# Mutating a minibinder against a DUF1573 domain-containing protein

The target is a DUF1573 domain-containing protein from Flavobacteriales: MKKFLTFVFLAFFGVMAYAQDAQITFKAEEIDYGTIKQGADGVRIFEFTNTGKAPLVIANAYSSCGCTVPTWTNQPIAPGAKGKIEVRYDTNRVGPISKTITVQSNAKDAPTKTLRIRGTIVQ

The starting design is a 64-residue minibinder: SSEAERRFRNILRNFPYFSVEALAAMRRMLLERYGGDPEYRRYRRRFDREFRRRLREERRRRRQ

Predicted starting complex, target first:
Amino acid sequence: MKKFLTFVFLAFFGVMAYAQDAQITFKAEEIDYGTIKQGADGVRIFEFTNTGKAPLVIANAYSSCGCTVPTWTNQPIAPGAKGKIEVRYDTNRVGPISKTITVQSNAKDAPTKTLRIRGTIVQ
Amino acid sequence: SSEAERRFRNILRNFPYFSVEALAAMRRMLLERYGGDPEYRRYRRRFDREFRRRLREERRRRRQ
């Protein structure tokens, strides 16, 4: 009798089955190079955290221009762990920087994320 | 060649982490960005094999 009632209580305690989702949260989604000289260091880093409960995987990162080259860690990123999208801009290109990087991942809320770089290269 | 191969390999290695909808979108992206690669058809055949397996698994789950 007592154990049967406990069994029935556990059966009525609905399991809120939360889908385990990866989530991507960038520290910043835009980086300003400022005004820098031609040939200066063109490497900048978009740091992110997996703020979800499932492993986060970056599927691809790309820009529309060969002047902007993204790279990333291709291993799954555990919940709470950090990752990086490293972007190299060709600073031999004098003039304005205004480019986007598209990041695709298994993140539930942001499966496609747009990052931005801006600035100016001067001689 | 090497960029197309790396992108296909990365996605295939991590296939279980992506939804069916995400994989379909990635398939379109891979064609758009890498469809000119001489080995594209070989990489795509491997992707499509795994994608069809995934679709069969999804169908089975929805009937249960």
């Amino acid at each position: 009798m007592k154990k049967f009632l406990t069994f029935v209580f556990l059966a009525f305690f609905g399991v809120m089955a939360y889908a385990q989702d990866a989530q991507i949260t960038f520290k910043a989604e835009e980086i300003d190079y400022g005004t820098i000289k031609q040939g200066a260091d063109g490497v900048r880093i978009f740091e992110f955290t997996n703020t979800g409960k499932a492993p986060l995987v970056i599927a691809n990162a790309y820009s529309s221009c060969g002047c902007t080259v993204p790279t990333w860690t291709n291993q799954p990123i555990a919940p709470g762990a950090k990752g990086k999208i490293e972007v190299r801009y060709d600073t031999n290109r004098v003039g304005p920087i205004s480019k986007t990087i598209t990041v695709q991942s298994n993140a539930k809320d942001a499966p496609t994320k747009t990052l931005r770089i801006r600035g100016t290269i001067v001689q | 060649s090497s960029e197309a191969e790396r992108r296909f390999r990365n996605i295939l290695r991590n296939f279980p982490y992506f939804s069916v909808e995400a994989l379909a979108a990635m398939r379109r992206m891979l064609l758009e960005r890498y469809g000119g690669d001489p080995e594209y058809r070989r990489y795509r055949r491997r992707f499509d094999r795994e994608f069809r397996r995934r679709l069969r698994e999804e169908r089975r789950r929805r009937r249960q």

The site on the target combines strand residues, including Ala59, Asn60, Tyr62, Trp72, Gln104 and Ser105, with loop residues such as Pro55, Val57, Asn74, Pro76 and Asn106. The binder meets it with helix 1 (Arg7, Asn10, Ile11, Asn14, Tyr17), a loop (Phe18) and helix 2 (Met26, Met29, Arg33). Below, residues numbered 55 or higher always belong to the target, and the others to the binder.

All structures and binding effects described here are computed, not measured. Each variant is compared with the working design, the best so far, and replaces it only if predicted to improve on it.

## Y17R

The binder's Tyr17 rests against target Pro55, Val57 and Pro76, and makes a backbone hydrogen bond to Asn106. With arginine in its place, the predicted verdict is a large loss. The variant cannot be placed reliably on the target. A charged group probably suits this nonpolar patch poorly.

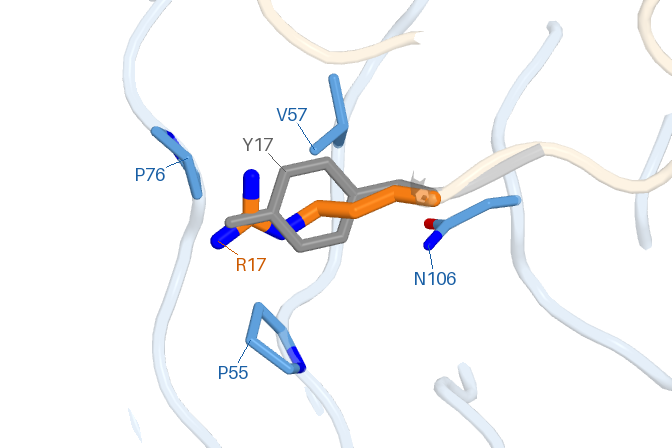
Y17R beside target Pro55, Val57, Pro76 and Asn106, with the old side chain gray, the new one orange and target residues blue. Here and below, any dashes link polar atoms that lie close in one sampled model; the description keeps to bonds found in a majority of the models.

## Y17W

Tryptophan offers the same proline and valine patch a larger ring system than Tyr17. The predicted interaction with the target suffers. No dependable binding geometry emerges, so it is only an inference that the double ring fits awkwardly.

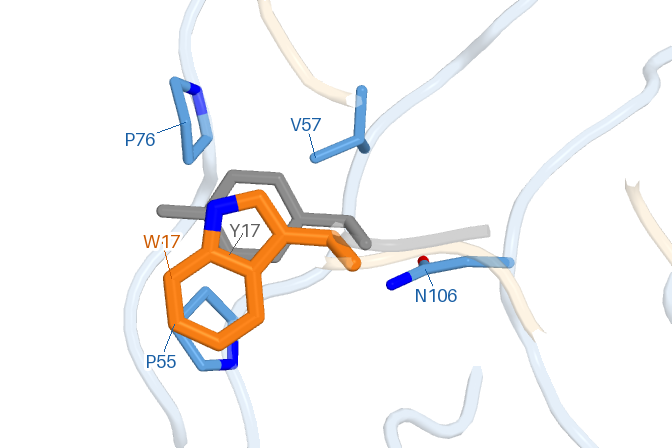
Y17W beside target Pro55, Val57, Pro76 and Asn106.

## M29S

Met29, on binder helix 2, lies against target Asn60, Tyr62 and Gln104. With serine here, the binder is expected to bind more strongly. Ser29 hydrogen-bonds to Gln104, and Asn14 gains a bond to the backbone of Asn74. A small hydroxyl side chain may match this polar stretch better than a long, greasy one. M29S enters the working design.

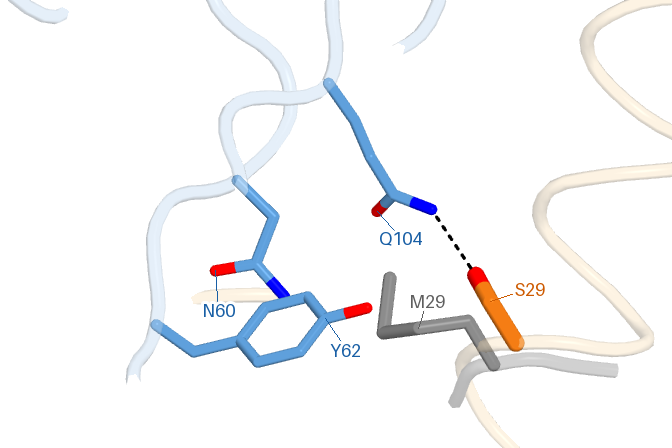
M29S with target Asn60, Tyr62 and Gln104.

## N10F+N14Y

On helix 1, Asn10 hydrogen-bonds to the target backbone at Ile58 and Ala59 and touches Asn74, while Asn14 touches Val57 and bonds to the Asn74 backbone. For two aromatic replacements, the computed verdict is a gain.

Phe10 covers Val57, Ala59 and Asn74, and Tyr14 meets Val57 and Pro76. Their neighbors adjust: Arg7 moves its hydrogen bond from Asn60 to the Ala59 backbone, Tyr17 trades packing against Pro76 for Asn106, Phe18 reaches Ser105, and Tyr34 loses a bond to Asn60. Burying nonpolar surface plausibly outweighs the lost hydrogen bonds, although neither mutation can be credited alone. Both are carried forward.

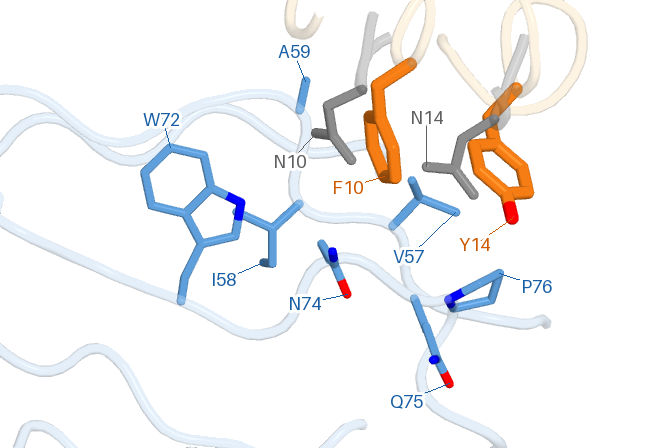
N10F+N14Y among target residues including Val57, Ala59, Asn74 and Pro76.

## Y14K+F18A

The binder's Tyr14 contacts Val57 and Pro76, and its loop residue Phe18 contacts Val57, Ala59, Ser105 and Asn106. When they become lysine and alanine, the modelled interaction suffers greatly. No convincing complex is found. Stripping two rings from around Val57 is the likely cause, with the share of each unknown.

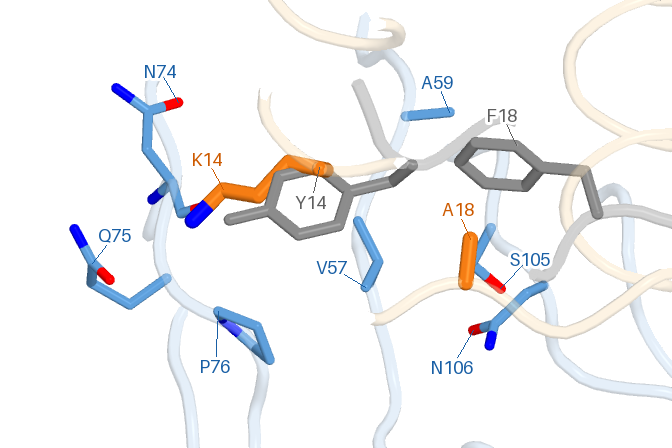
Y14K+F18A among target residues including Val57, Ala59, Pro76 and Asn106.

## Y17F

Tyr17 now touches target Pro55, Val57 and Asn106. If phenylalanine replaces it, the binder is predicted to bind about as strongly. Phe17 keeps the same partners, suggesting that the ring matters and the hydroxyl adds little. The working design retains tyrosine.

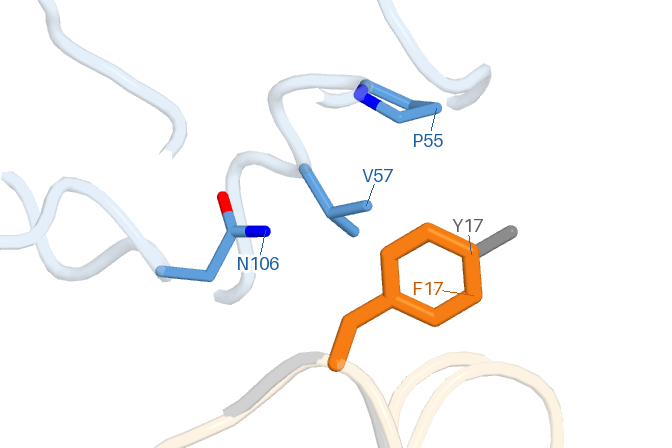
Y17F with target Pro55, Val57 and Asn106.

## F10N+S29M

This variant restores two starting residues. It removes Phe10 from target Val57, Ala59 and Asn74, and Ser29 from its contact with Tyr62 and bond to Gln104. The predicted verdict is a heavy loss.

Asn10 bonds to the Ala59 backbone, Met29 leans on Asn60 and Tyr62, and Arg7 loses its hold on Ala59 and Asn60. The result agrees with the earlier gains but does not separate the two positions.

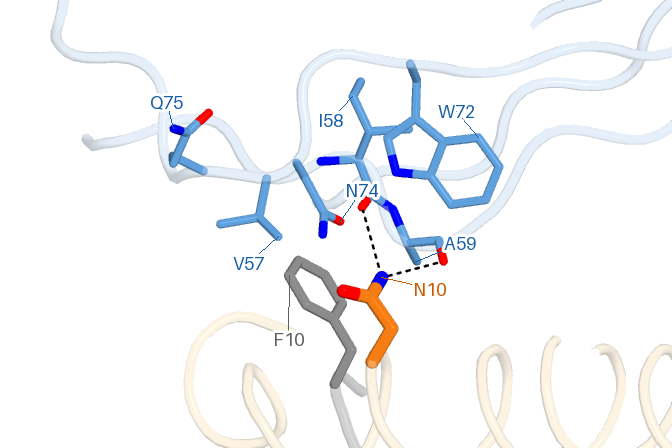
F10N among target residues including Val57, Ala59 and Asn74.

## Y17A

Alanine removes the ring that Tyr17 sets against target Pro55, Val57 and Asn106. The computed interaction suffers. Ala17 reaches only Asn106, and on helix 2, Arg33 loses its hydrogen bond to the backbone of Ser63. A methyl group seems too short to cover the nonpolar patch.

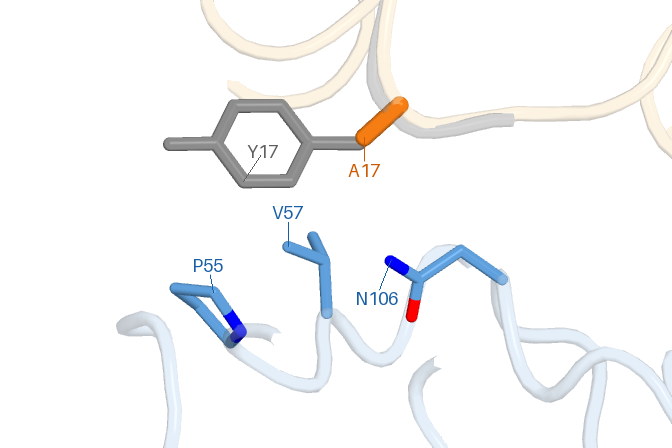
Y17A with target Pro55, Val57 and Asn106.

## Y34R

Tyr34, on binder helix 2, only grazes target Asn60. If it becomes arginine, the binder is expected to bind much less strongly. The variant has no reliable placement, and so slight an original contact does not explain the loss.

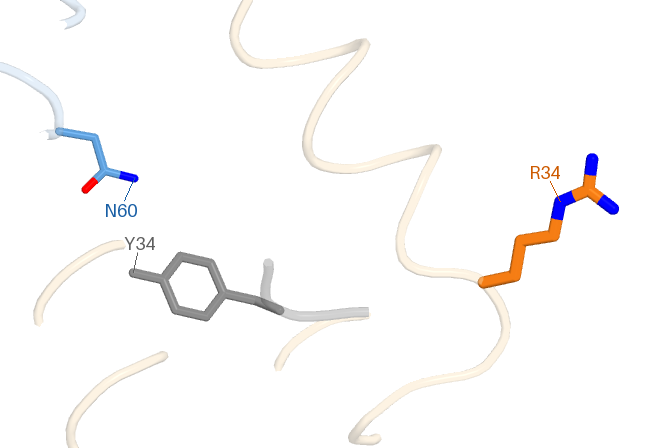
Y34R near target Asn60, with the variant laid onto the earlier design's pose.

## R7F+R33E

Arg7 bonds to the target's Ala59 backbone and lies along Asn60 and Trp72. Arg33 similarly bonds to the Ser63 backbone and rests on Tyr62. For phenylalanine and glutamate in their places, the modelled verdict is a large loss. The binding geometry becomes uncertain. Neither new side chain can donate a hydrogen bond to a backbone carbonyl, which may matter, though either mutation could dominate.

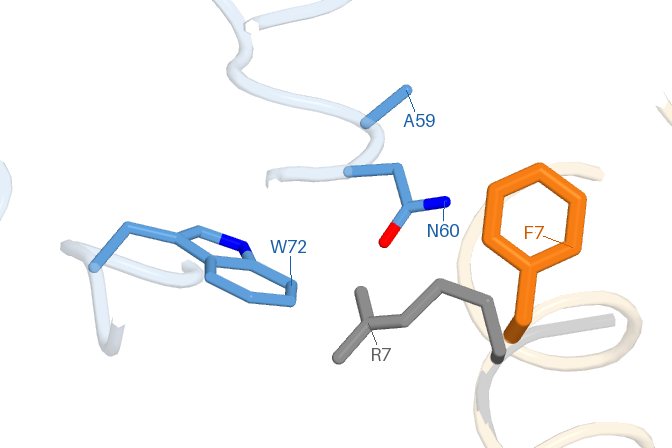
R7F with target Ala59, Asn60 and Trp72.

## R7I

Here Arg7 alone changes, presenting a branched hydrocarbon to target Ala59, Asn60 and Trp72. The predicted interaction suffers. Ile7 still touches Asn60 and Trp72 but cannot bond to the Ala59 backbone, so arginine's polar tip appears to supply something that packing does not.

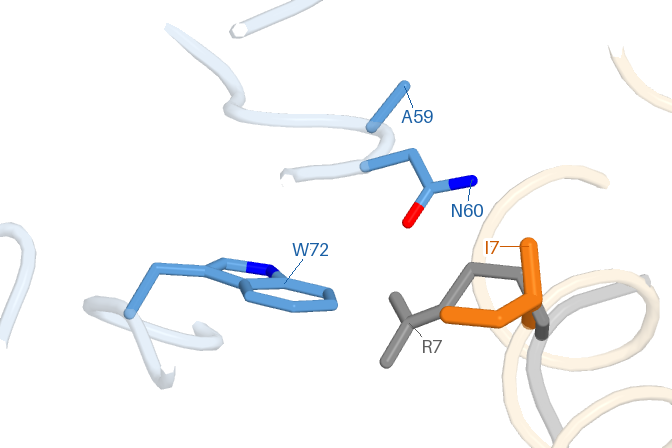
R7I with target Ala59, Asn60 and Trp72.

## Y17N

Asparagine puts a small amide where Tyr17 meets target Pro55, Val57 and Asn106. So mutated, the binder is predicted to bind far less strongly. Asn17 retains Val57 and Asn106 but misses Pro55, and the bond from Arg33 to Ser63 disappears. Since alanine costs less, polarity against this patch probably adds to the penalty of losing the ring.

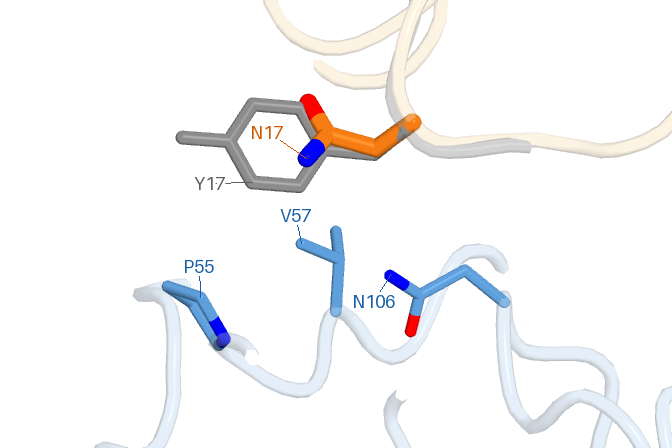
Y17N with target Pro55, Val57 and Asn106.

## M26I

Met26, on binder helix 2, sits against target Ala59. For isoleucine, the computed verdict is neutral. Ile26 keeps Ala59 and adds Gln104, while Arg33 loses its bond to Ser63. Either hydrophobic side chain seems able to fill this space, and methionine stays.

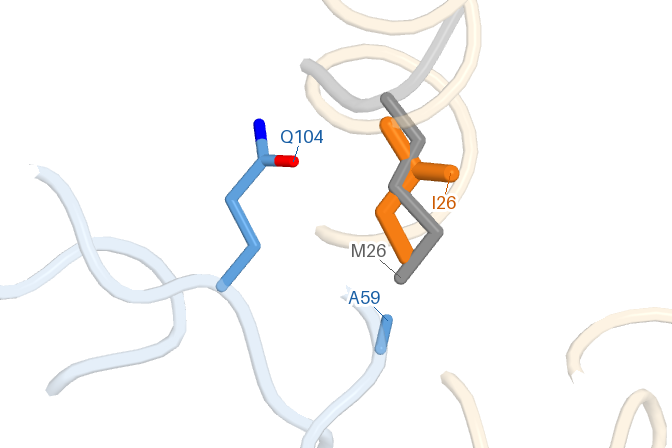
M26I with target Ala59 and Gln104.

## A22F+R33S

On helix 2, Ala22 just brushes target Ser105 and Pro111, while Arg33 engages Tyr62 and the Ser63 backbone. With the first enlarged to phenylalanine and the second shortened to serine, the predicted interaction suffers severely. There is no trustworthy model of the complex. Crowding at position 22, lost reach at position 33, or both could be responsible.

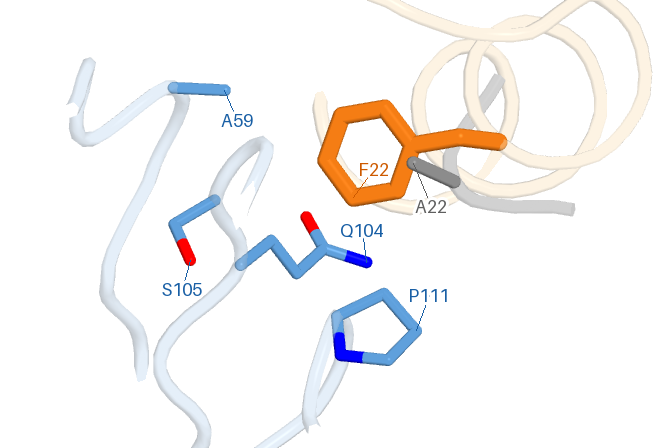
A22F with target Ala59, Gln104, Ser105 and Pro111.

## R33Q

Glutamine replaces Arg33, the partner of target Tyr62 and Ser63, with a fairly long but uncharged side chain. With this mutation, the binder is expected to bind more strongly. Gln33 remains against Tyr62 and exchanges the Ser63 backbone bond for one to Asn60. Its amide may be better matched to that polar strand residue. R33Q joins the working design.

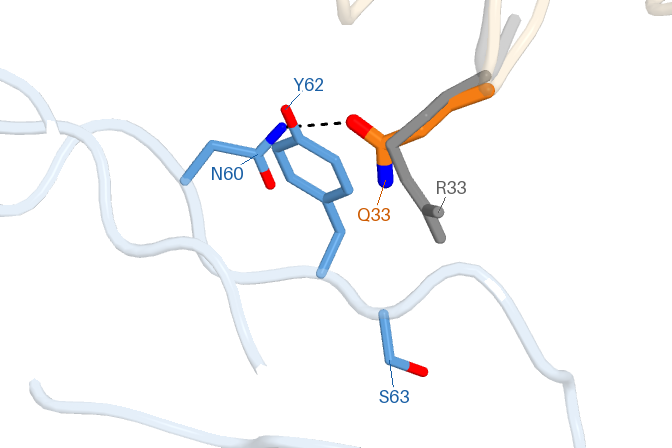
R33Q with target Asn60, Tyr62 and Ser63.

## F18H+M26A

The binder's Phe18 and Met26 both cover target Ala59, and Phe18 also meets Val57, Ser105 and Asn106. For histidine and alanine here, the predicted verdict is a large loss.

His18 keeps only Val57 and Ala59, and Ala26 leaves Ala59, making a backbone hydrogen bond to Gln104. Arg7 loses Ala59 and Asn60, and Tyr14 loses Val57. New contacts from Tyr17, Ala25 and Ser29 apparently cannot compensate for a thinner, more polar center, though the two mutations are not separated.

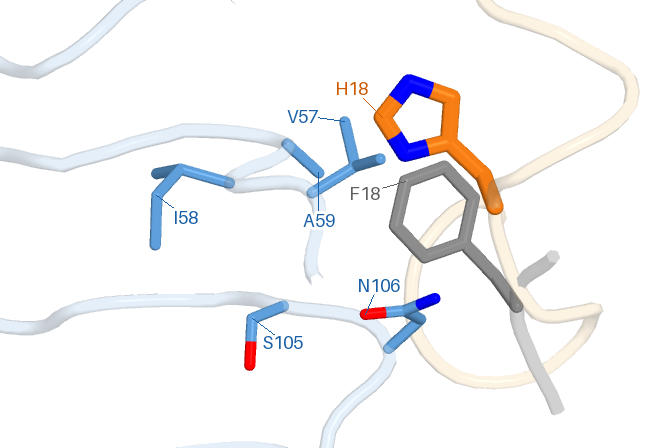
F18H with target Val57, Ile58, Ala59, Ser105 and Asn106.

## A22F

Ala22, at the fringe of target Ser105 and Pro111, now becomes phenylalanine on its own. The modelled interaction suffers greatly. Phe22 touches Ala59, Gln104, Ser105 and Pro111, but Tyr17 loses Asn106, Phe18 loses Ser105, and Ala25 loses its backbone bond to Gln104. The ring probably wedges its neighbors away: added contacts at one position need not improve the whole interface.

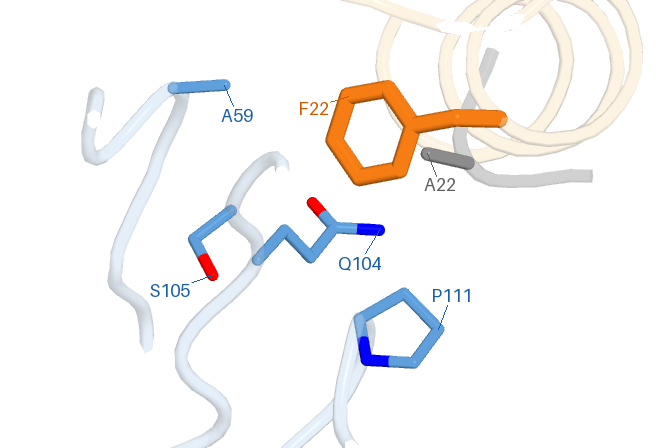
A22F beside target Ala59, Gln104, Ser105 and Pro111.

## R7W

Arg7 still bonds to the target's Ala59 backbone and lies along Asn60 and Trp72. If tryptophan takes its place, the binder is predicted to bind much less strongly. No well-defined complex results. A rigid, bulky ring presumably cannot reproduce arginine's slender reach to the backbone.

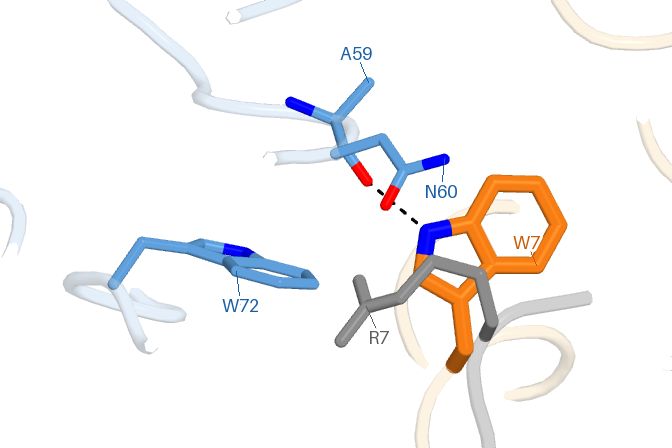
R7W with target Ala59, Asn60 and Trp72.

## N10F+N14Y+M29S+R33Q

The best design overall carries these four mutations. Its interface is modelled with confidence, and it is predicted to bind far better than the starting design.

Its sequence is: SSEAERRFRFILRYFPYFSVEALAAMRRSLLEQYGGDPEYRRYRRRFDREFRRRLREERRRRRQ

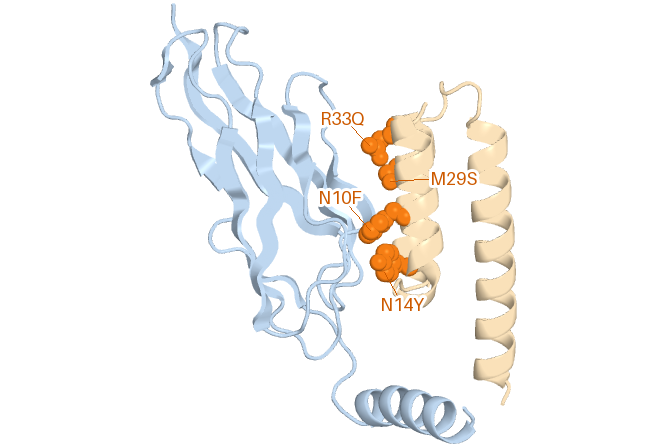
The whole final complex, with the target pale blue, the binder pale orange and side chains that differ from the start as orange spheres.

## What this target wants from a binder

The predictions favor aromatic cover over the target's Pro55, Val57, Ala59 and Pro76, supplied by binder Phe10, Tyr14, Tyr17 and Phe18. The evidence is clearest at position 17, where tyrosine or phenylalanine serves and smaller, larger or charged replacements fare worse. Positions 10, 14 and 18 are supported only by paired mutations. Beside them, position 26 accepts methionine or isoleucine against Ala59.

Around the target's Asn60, Tyr62 and Gln104, the predictions favor uncharged hydrogen-bonding side chains, with serine at binder position 29 and glutamine at 33. At position 7 they favor arginine, which both lies against Trp72 and reaches the target backbone.

The changes they discourage are hydrophobic replacements for Arg7, a bulky ring in place of Ala22, arginine in place of Tyr34, and trading the central rings for small or polar side chains.